Interviewer: The target is proteinase inhibitor I78 from Pseudomonas. The site spans a helix, strands and the loops around them, and the binder is an 87-residue minibinder.

Target sequence: MSRLFTAGLLTSLTIALTLMQAHAGELKRCNAQRASYLIGEYLTRTVLEQARVETRAARVIVNPVTQEFDPDRLRVITDLDLKITSMSCG

Starting binder: NRIMELIELLRKRAKDKSEKVREKVDELINSVESKGVESDEEFIEVIKEYVDEEVVEDAPEVSGEDPALIAAAFAVEDIEKAIAAAQ

Designer: Every structure and effect on binding here is a computed prediction, presumably a reasonable guess, but not a measurement. Each mutant of the binder is built on and compared with the reference, the best design so far.

Interviewer: In which direction does R13V push binding?

Designer: Downward, in the prediction. Binder R13, in helix 1, hydrogen-bonds to the backbone of target L43. Valine's short side chain cannot donate that bond, which may be why the mutant has no reliable placement on the target.

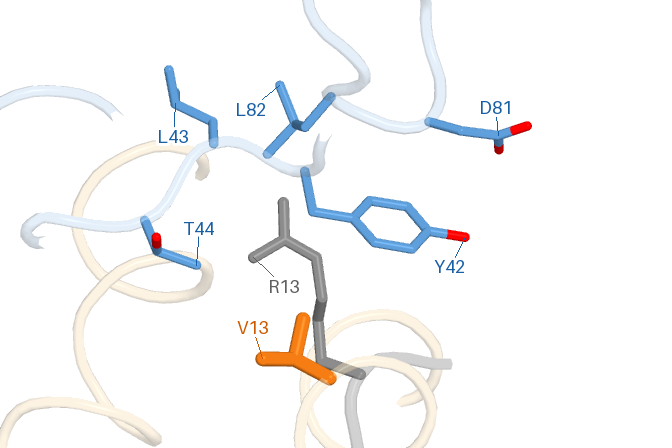
R13V, with the old side chain gray, the new one orange, and target residues including Y42, L43 and D81 blue. Dashes in these pictures mark polar contacts in a single prediction; some don't hold up in repeat predictions, and the text doesn't count them.

Interviewer: Should E77Y go into the affinity-maturation round?

Designer: No; it is predicted to undermine binding. From helix 5, binder E77 hydrogen-bonds to the backbone of target R45 and T46 and to the T46 side chain. Tyrosine probably cannot reproduce that carboxylate network, and the pose becomes uncertain.

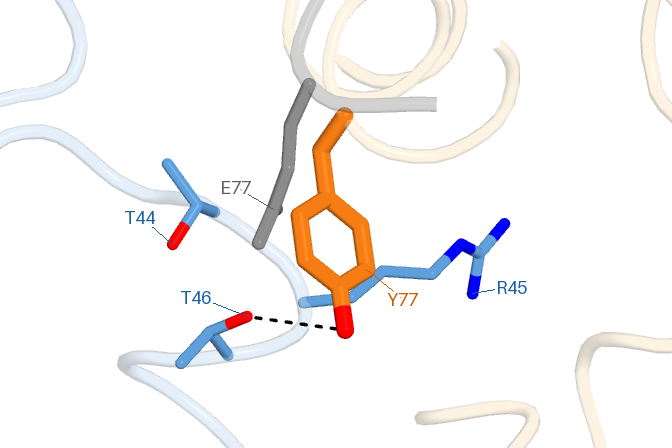
E77Y beside target T44, R45 and T46.

Interviewer: Is V56Q likely to be harmful to binding?

Designer: No, it is predicted to be neutral. Binder V56, in helix 4, rests against target R45, while glutamine makes no lasting contact. That packing seems dispensable, and the reference stays.

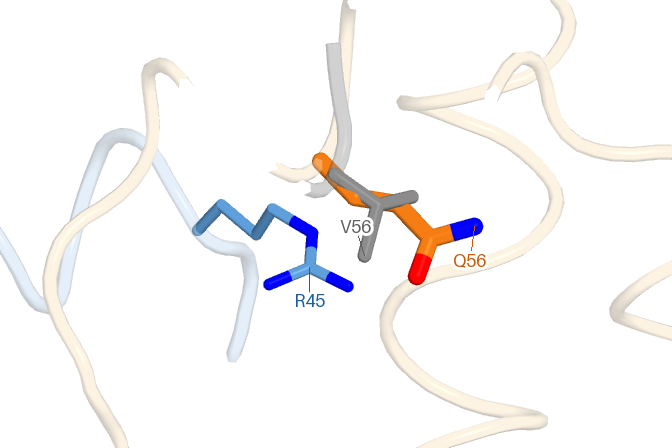
V56Q near target R45.

Interviewer: Which way does R13E/A59L push binding?

Designer: Downward, as modelled. The binder gives up the arginine that bonds to target L43 and enlarges a helix 4 alanine lying against target R45. No dependable pose emerges, and either substitution could be responsible.

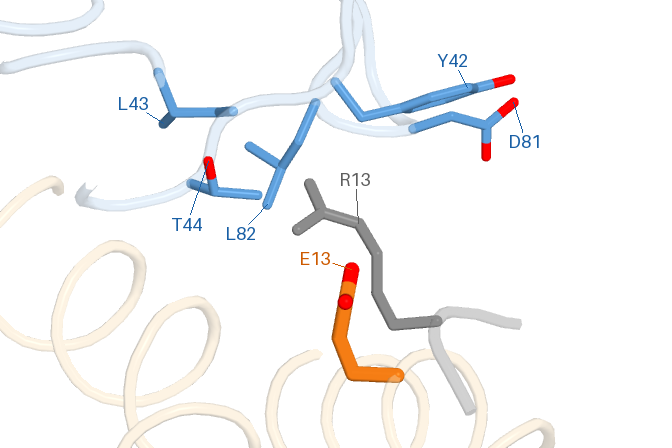
R13E with target Y42, L43 and D81.

Interviewer: Should E65F/F74E go forward?

Designer: No; predicted binding falls sharply. The binder's loop residue E65 leans on target V65, while its F74, in helix 5, nestles against target L43, T44, R45 and L48. The mutant cannot be placed reliably. I suspect the lost ring, though the pair cannot establish that.

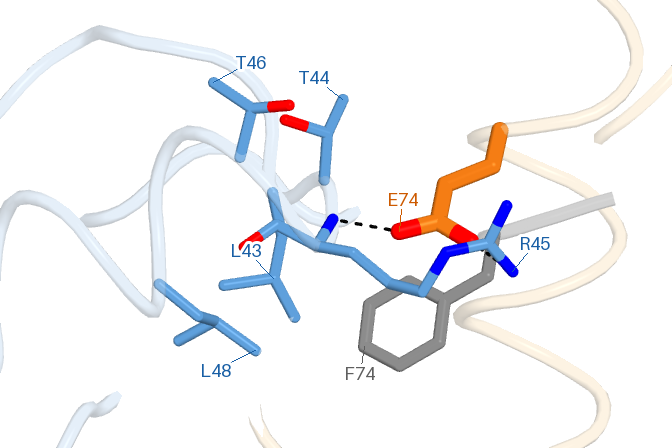
F74E among target L43, T44, R45 and L48.

Interviewer: Is R13G/V56F/E65L likely to be harmful?

Designer: Yes, the prediction is weaker binding. Glycine loses the bond to target L43, phenylalanine only grazes target R45, and leucine trades packing on target V65 for faint contact with L43, N63, T78 and L82. The added hydrophobic groups apparently find no snug seat, but their separate effects are unknown.

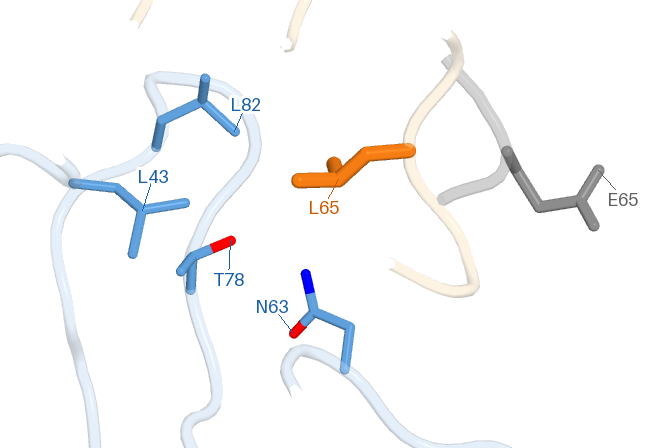
E65L near target L43, N63, T78 and L82, with the old binder laid onto the new pose.

Interviewer: In which direction does R13N/G64V/L69E push binding?

Designer: Steeply downward in the prediction, with no trustworthy pose. The binder's R13 is shortened, its loop glycine beside target I61 and V62 gains bulk, and its helix 5 leucine on target L82 becomes an acid. Lost reach, crowding and charge against a hydrophobic residue are all plausible causes.

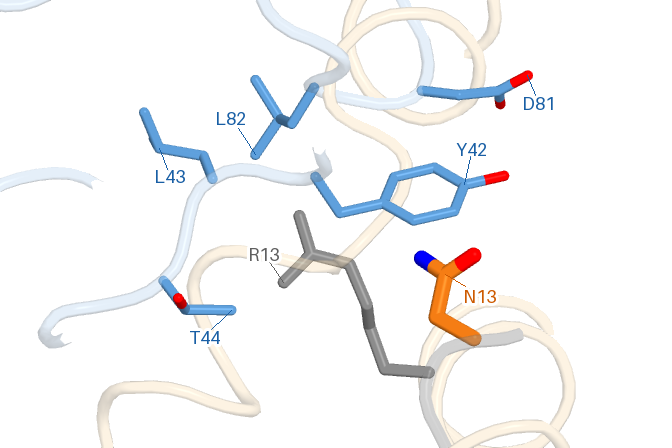
R13N laid onto the earlier design's pose, near target Y42, L43 and D81.

Interviewer: Should F74E alone go into the maturation round?

Designer: No; it is expected to undermine binding severely. This substitution is enough to leave the pose unresolved. The ring covers target L43 and L48, and a carboxylate there would presumably shed water with little in return, even with target R45 nearby.

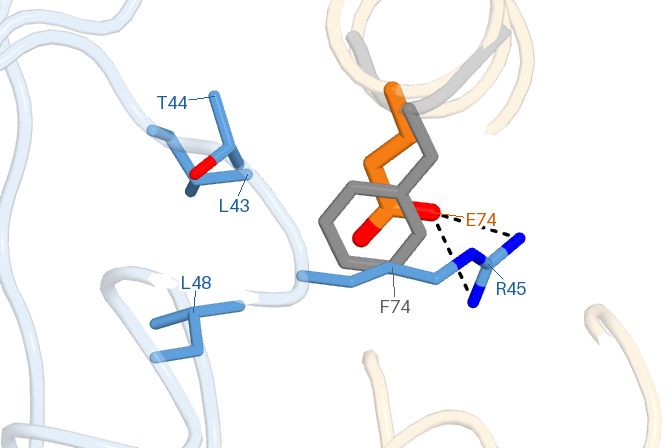
F74E facing target L43, T44, R45 and L48.

Interviewer: Is F74Q likely to be harmful?

Designer: Yes, very harmful by prediction, again without a credible pose. Glutamine is uncharged, so charge alone cannot explain both results. The likelier common cause is losing a large nonpolar surface against the target's leucines.

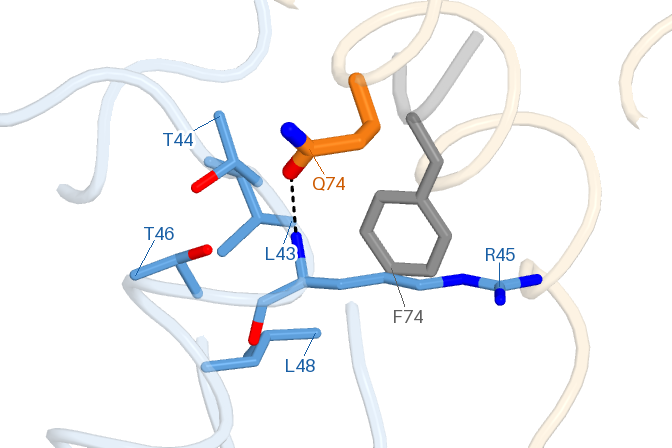
F74Q with target L43, T44, R45 and L48.

Interviewer: Where does E77I push binding?

Designer: Far downward, as computed. Isoleucine's side chain cannot accept hydrogen bonds from target R45 and T46, and the binder finds no settled position. Backbone amides near the start of a helix typically welcome a carboxylate, which may be glutamate's advantage.

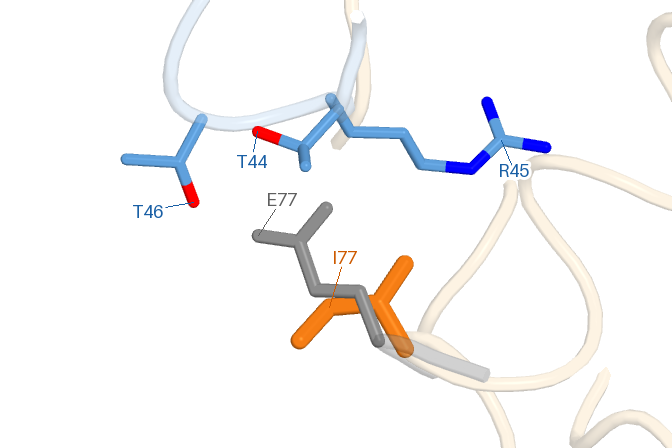
E77I next to target T44, R45 and T46.

Interviewer: Should S63M go forward?

Designer: Yes; it is predicted to boost binding and becomes the reference. The binder's loop residue S63 makes backbone-to-backbone hydrogen bonds with target V60 and V62, whereas methionine only brushes those two and I61. These contacts do not explain the gain.

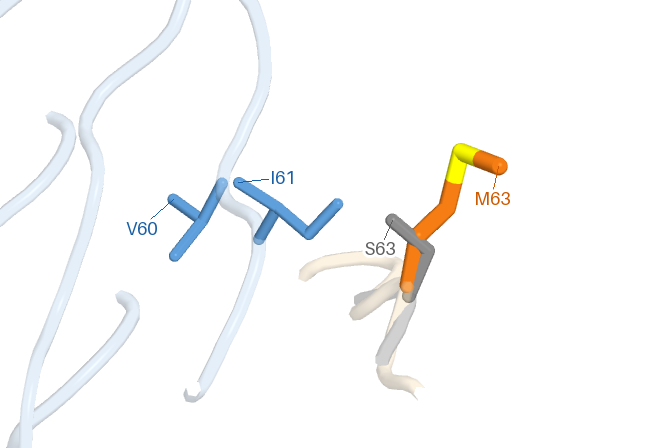
S63M beside target V60 and I61.

Interviewer: Is M63L likely to be harmful?

Designer: No, it is modelled as neutral. Leucine settles against target I61, where methionine makes only glancing contact, while binder P60 loses its packing on target E49. Closer contact here brings no net benefit, so M63 stays.

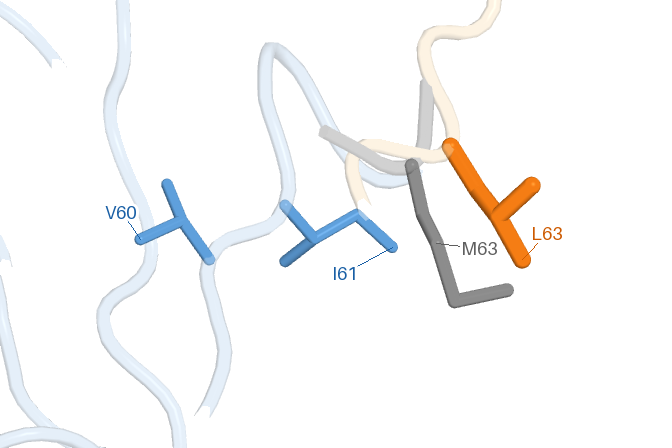
M63L near target V60 and I61.

Interviewer: In which direction does E77L push binding?

Designer: Sharply downward, the prediction says. In this reference, binder E77 lies against target T44 and hydrogen-bonds to R45 and T46. Leucine, like tyrosine and isoleucine, leaves no convincing pose, suggesting that bulk cannot replace those bonds.

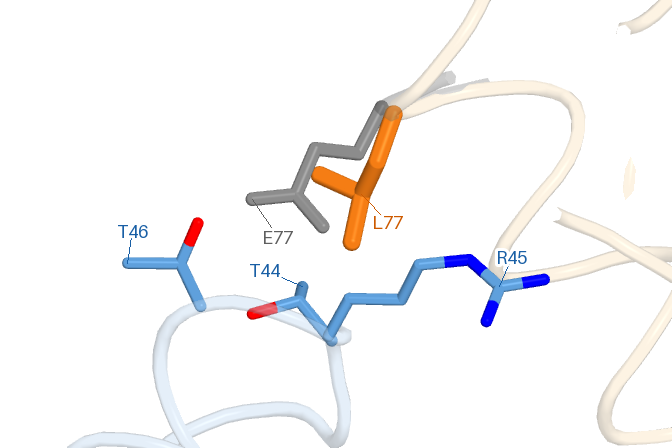
E77L laid onto the earlier design's pose, beside target T44, R45 and T46.

Interviewer: Should R13W/D78Y go into the maturation round?

Designer: No; computed binding weakens. Tryptophan packs against target L82 but gives up the bond to L43, and tyrosine removes helix 5's salt bridge to target R45. Binder D58 picks up a bridge to R45, binder E77 bonds to target T44, and binder V62 shifts from target L48 to V60, while binder P60 leaves target E49. The new contacts apparently fail to cover the losses.

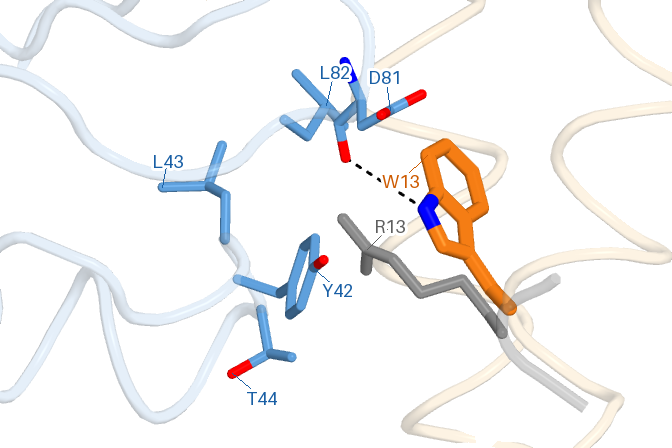
R13W with target L43, D81 and L82.

Interviewer: Is L69K likely to be harmful?

Designer: No, it is predicted to be beneficial and joins the reference. Lysine keeps leucine's packing on target L82 and adds a hydrogen bond to the backbone of target L80. Its hydrocarbon stem and amine tip seem suited to doing both. Binder E65 also gains a backbone bond with target N63, though binder P60 loses target E49.

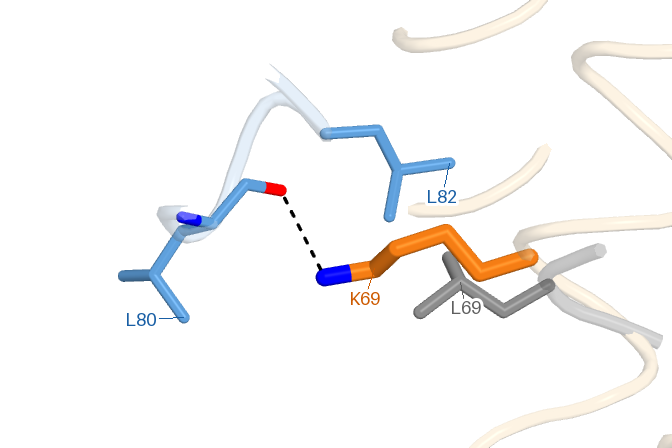
L69K beside target L80 and L82.

Interviewer: Which way does E38K/E65D/I70V push binding?

Designer: Upward, as modelled, so all three are kept. Binder position 38, in a loop, has no stable target contact either way. D65 retains the backbone bond with target N63 but stops packing on N63 and V65. In helix 5, binder I70 rests on target V62, whereas valine just skims target L43 and L82. The contacts offer no clear reason for the gain, and no single substitution can claim it.

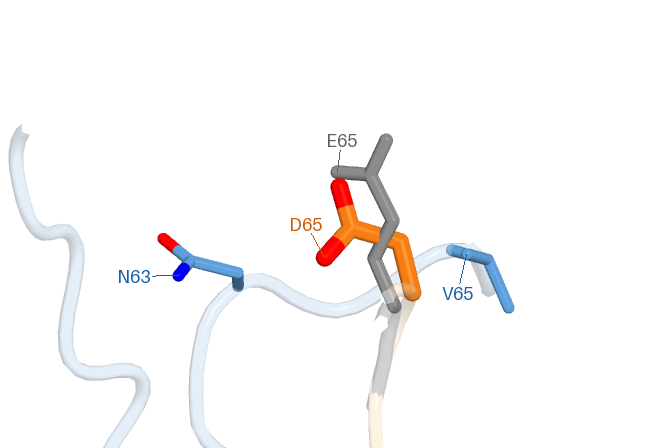
E65D near target N63 and V65.

Interviewer: Should P60I/M63A go forward?

Designer: Yes; expected binding improves, making this the reference. Binder position 60, in helix 4, has no persistent contact before or after, and position 63 still touches the target strand only lightly. Elsewhere, binder R13 gains a bond to the target D81 backbone, binder E54 forms a salt bridge with target R45, and binder E77 bonds to target T44 while losing its packing on R45. The pair may let the binder seat itself differently.

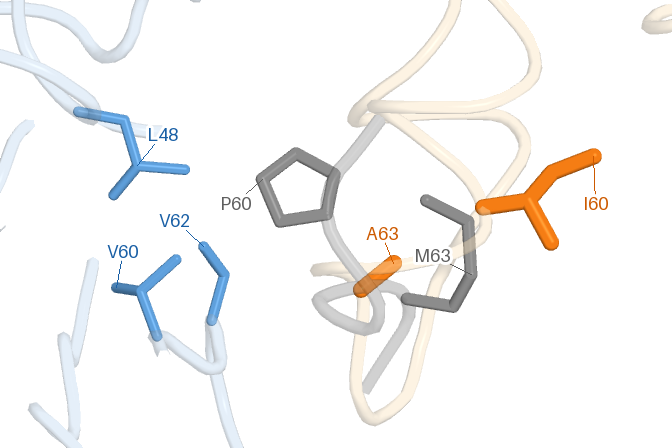
M63A and P60I with target L48, V60 and V62.

Interviewer: Is D78S likely to be harmful?

Designer: No, it is predicted to be neutral. In this reference, binder D78 no longer holds a steady target contact, and serine makes none either. Binder E54 and D58 pair with target R45, probably making this acid redundant. The reference stays.

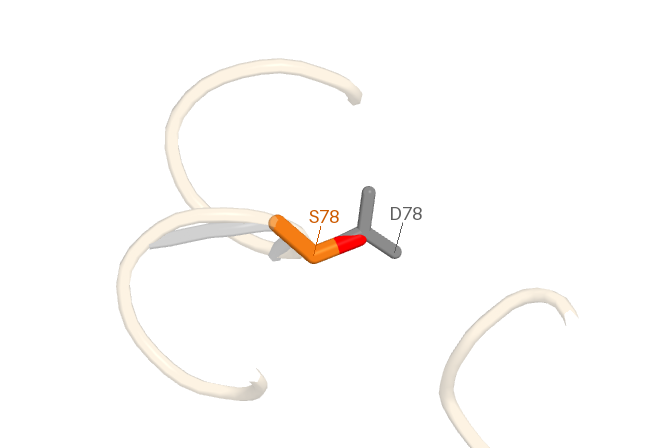
D78S, with no target residue close enough to be drawn.

Interviewer: Which design comes out best?

Designer: The one carrying E38K/P60I/M63A/E65D/L69K/I70V. Its predicted binding is far better than the starting binder's, and its interface is modelled with confidence.

Final binder: NRIMELIELLRKRAKDKSEKVREKVDELINSVESKGVKSDEEFIEVIKEYVDEEVVEDAIEVAGDDPAKVAAAFAVEDIEKAIAAAQ

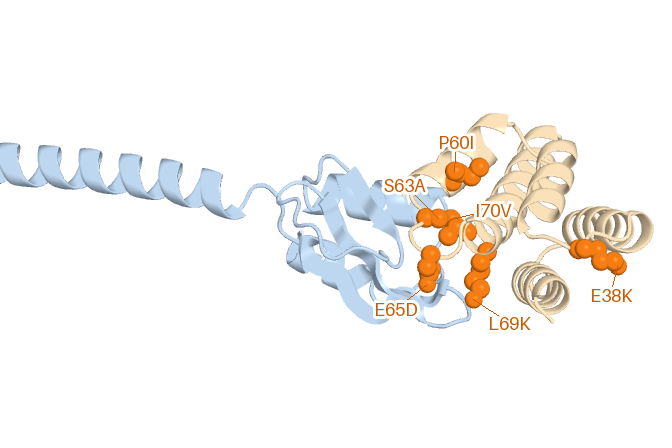
The final complex, with the target pale blue, the binder pale orange, and side chains that differ from the start as orange spheres.

Interviewer: What does this target want from a binder?

Designer: The predictions favor two anchors in helix 5: phenylalanine at 74 against target L43, T44 and R45, and glutamate at 77 bonding to target T44, T46 and the R45 backbone. Around them, they favor long basic side chains that reach the target's backbone, with R13 bonding to L43 and D81, and K69 bonding to L80 while covering L82.

The modelled interface also pairs binder K12 with target D81, and binder E54 and D58 with target R45, though no mutant tests those positions. Binder V62, G64 and D65 make backbone bonds along target V62 and N63, and the best design needs no large side chain at binder position 63.

The predictions argue against polar replacements for F74, hydrophobic or aromatic replacements for E77, and giving up the arginine at 13.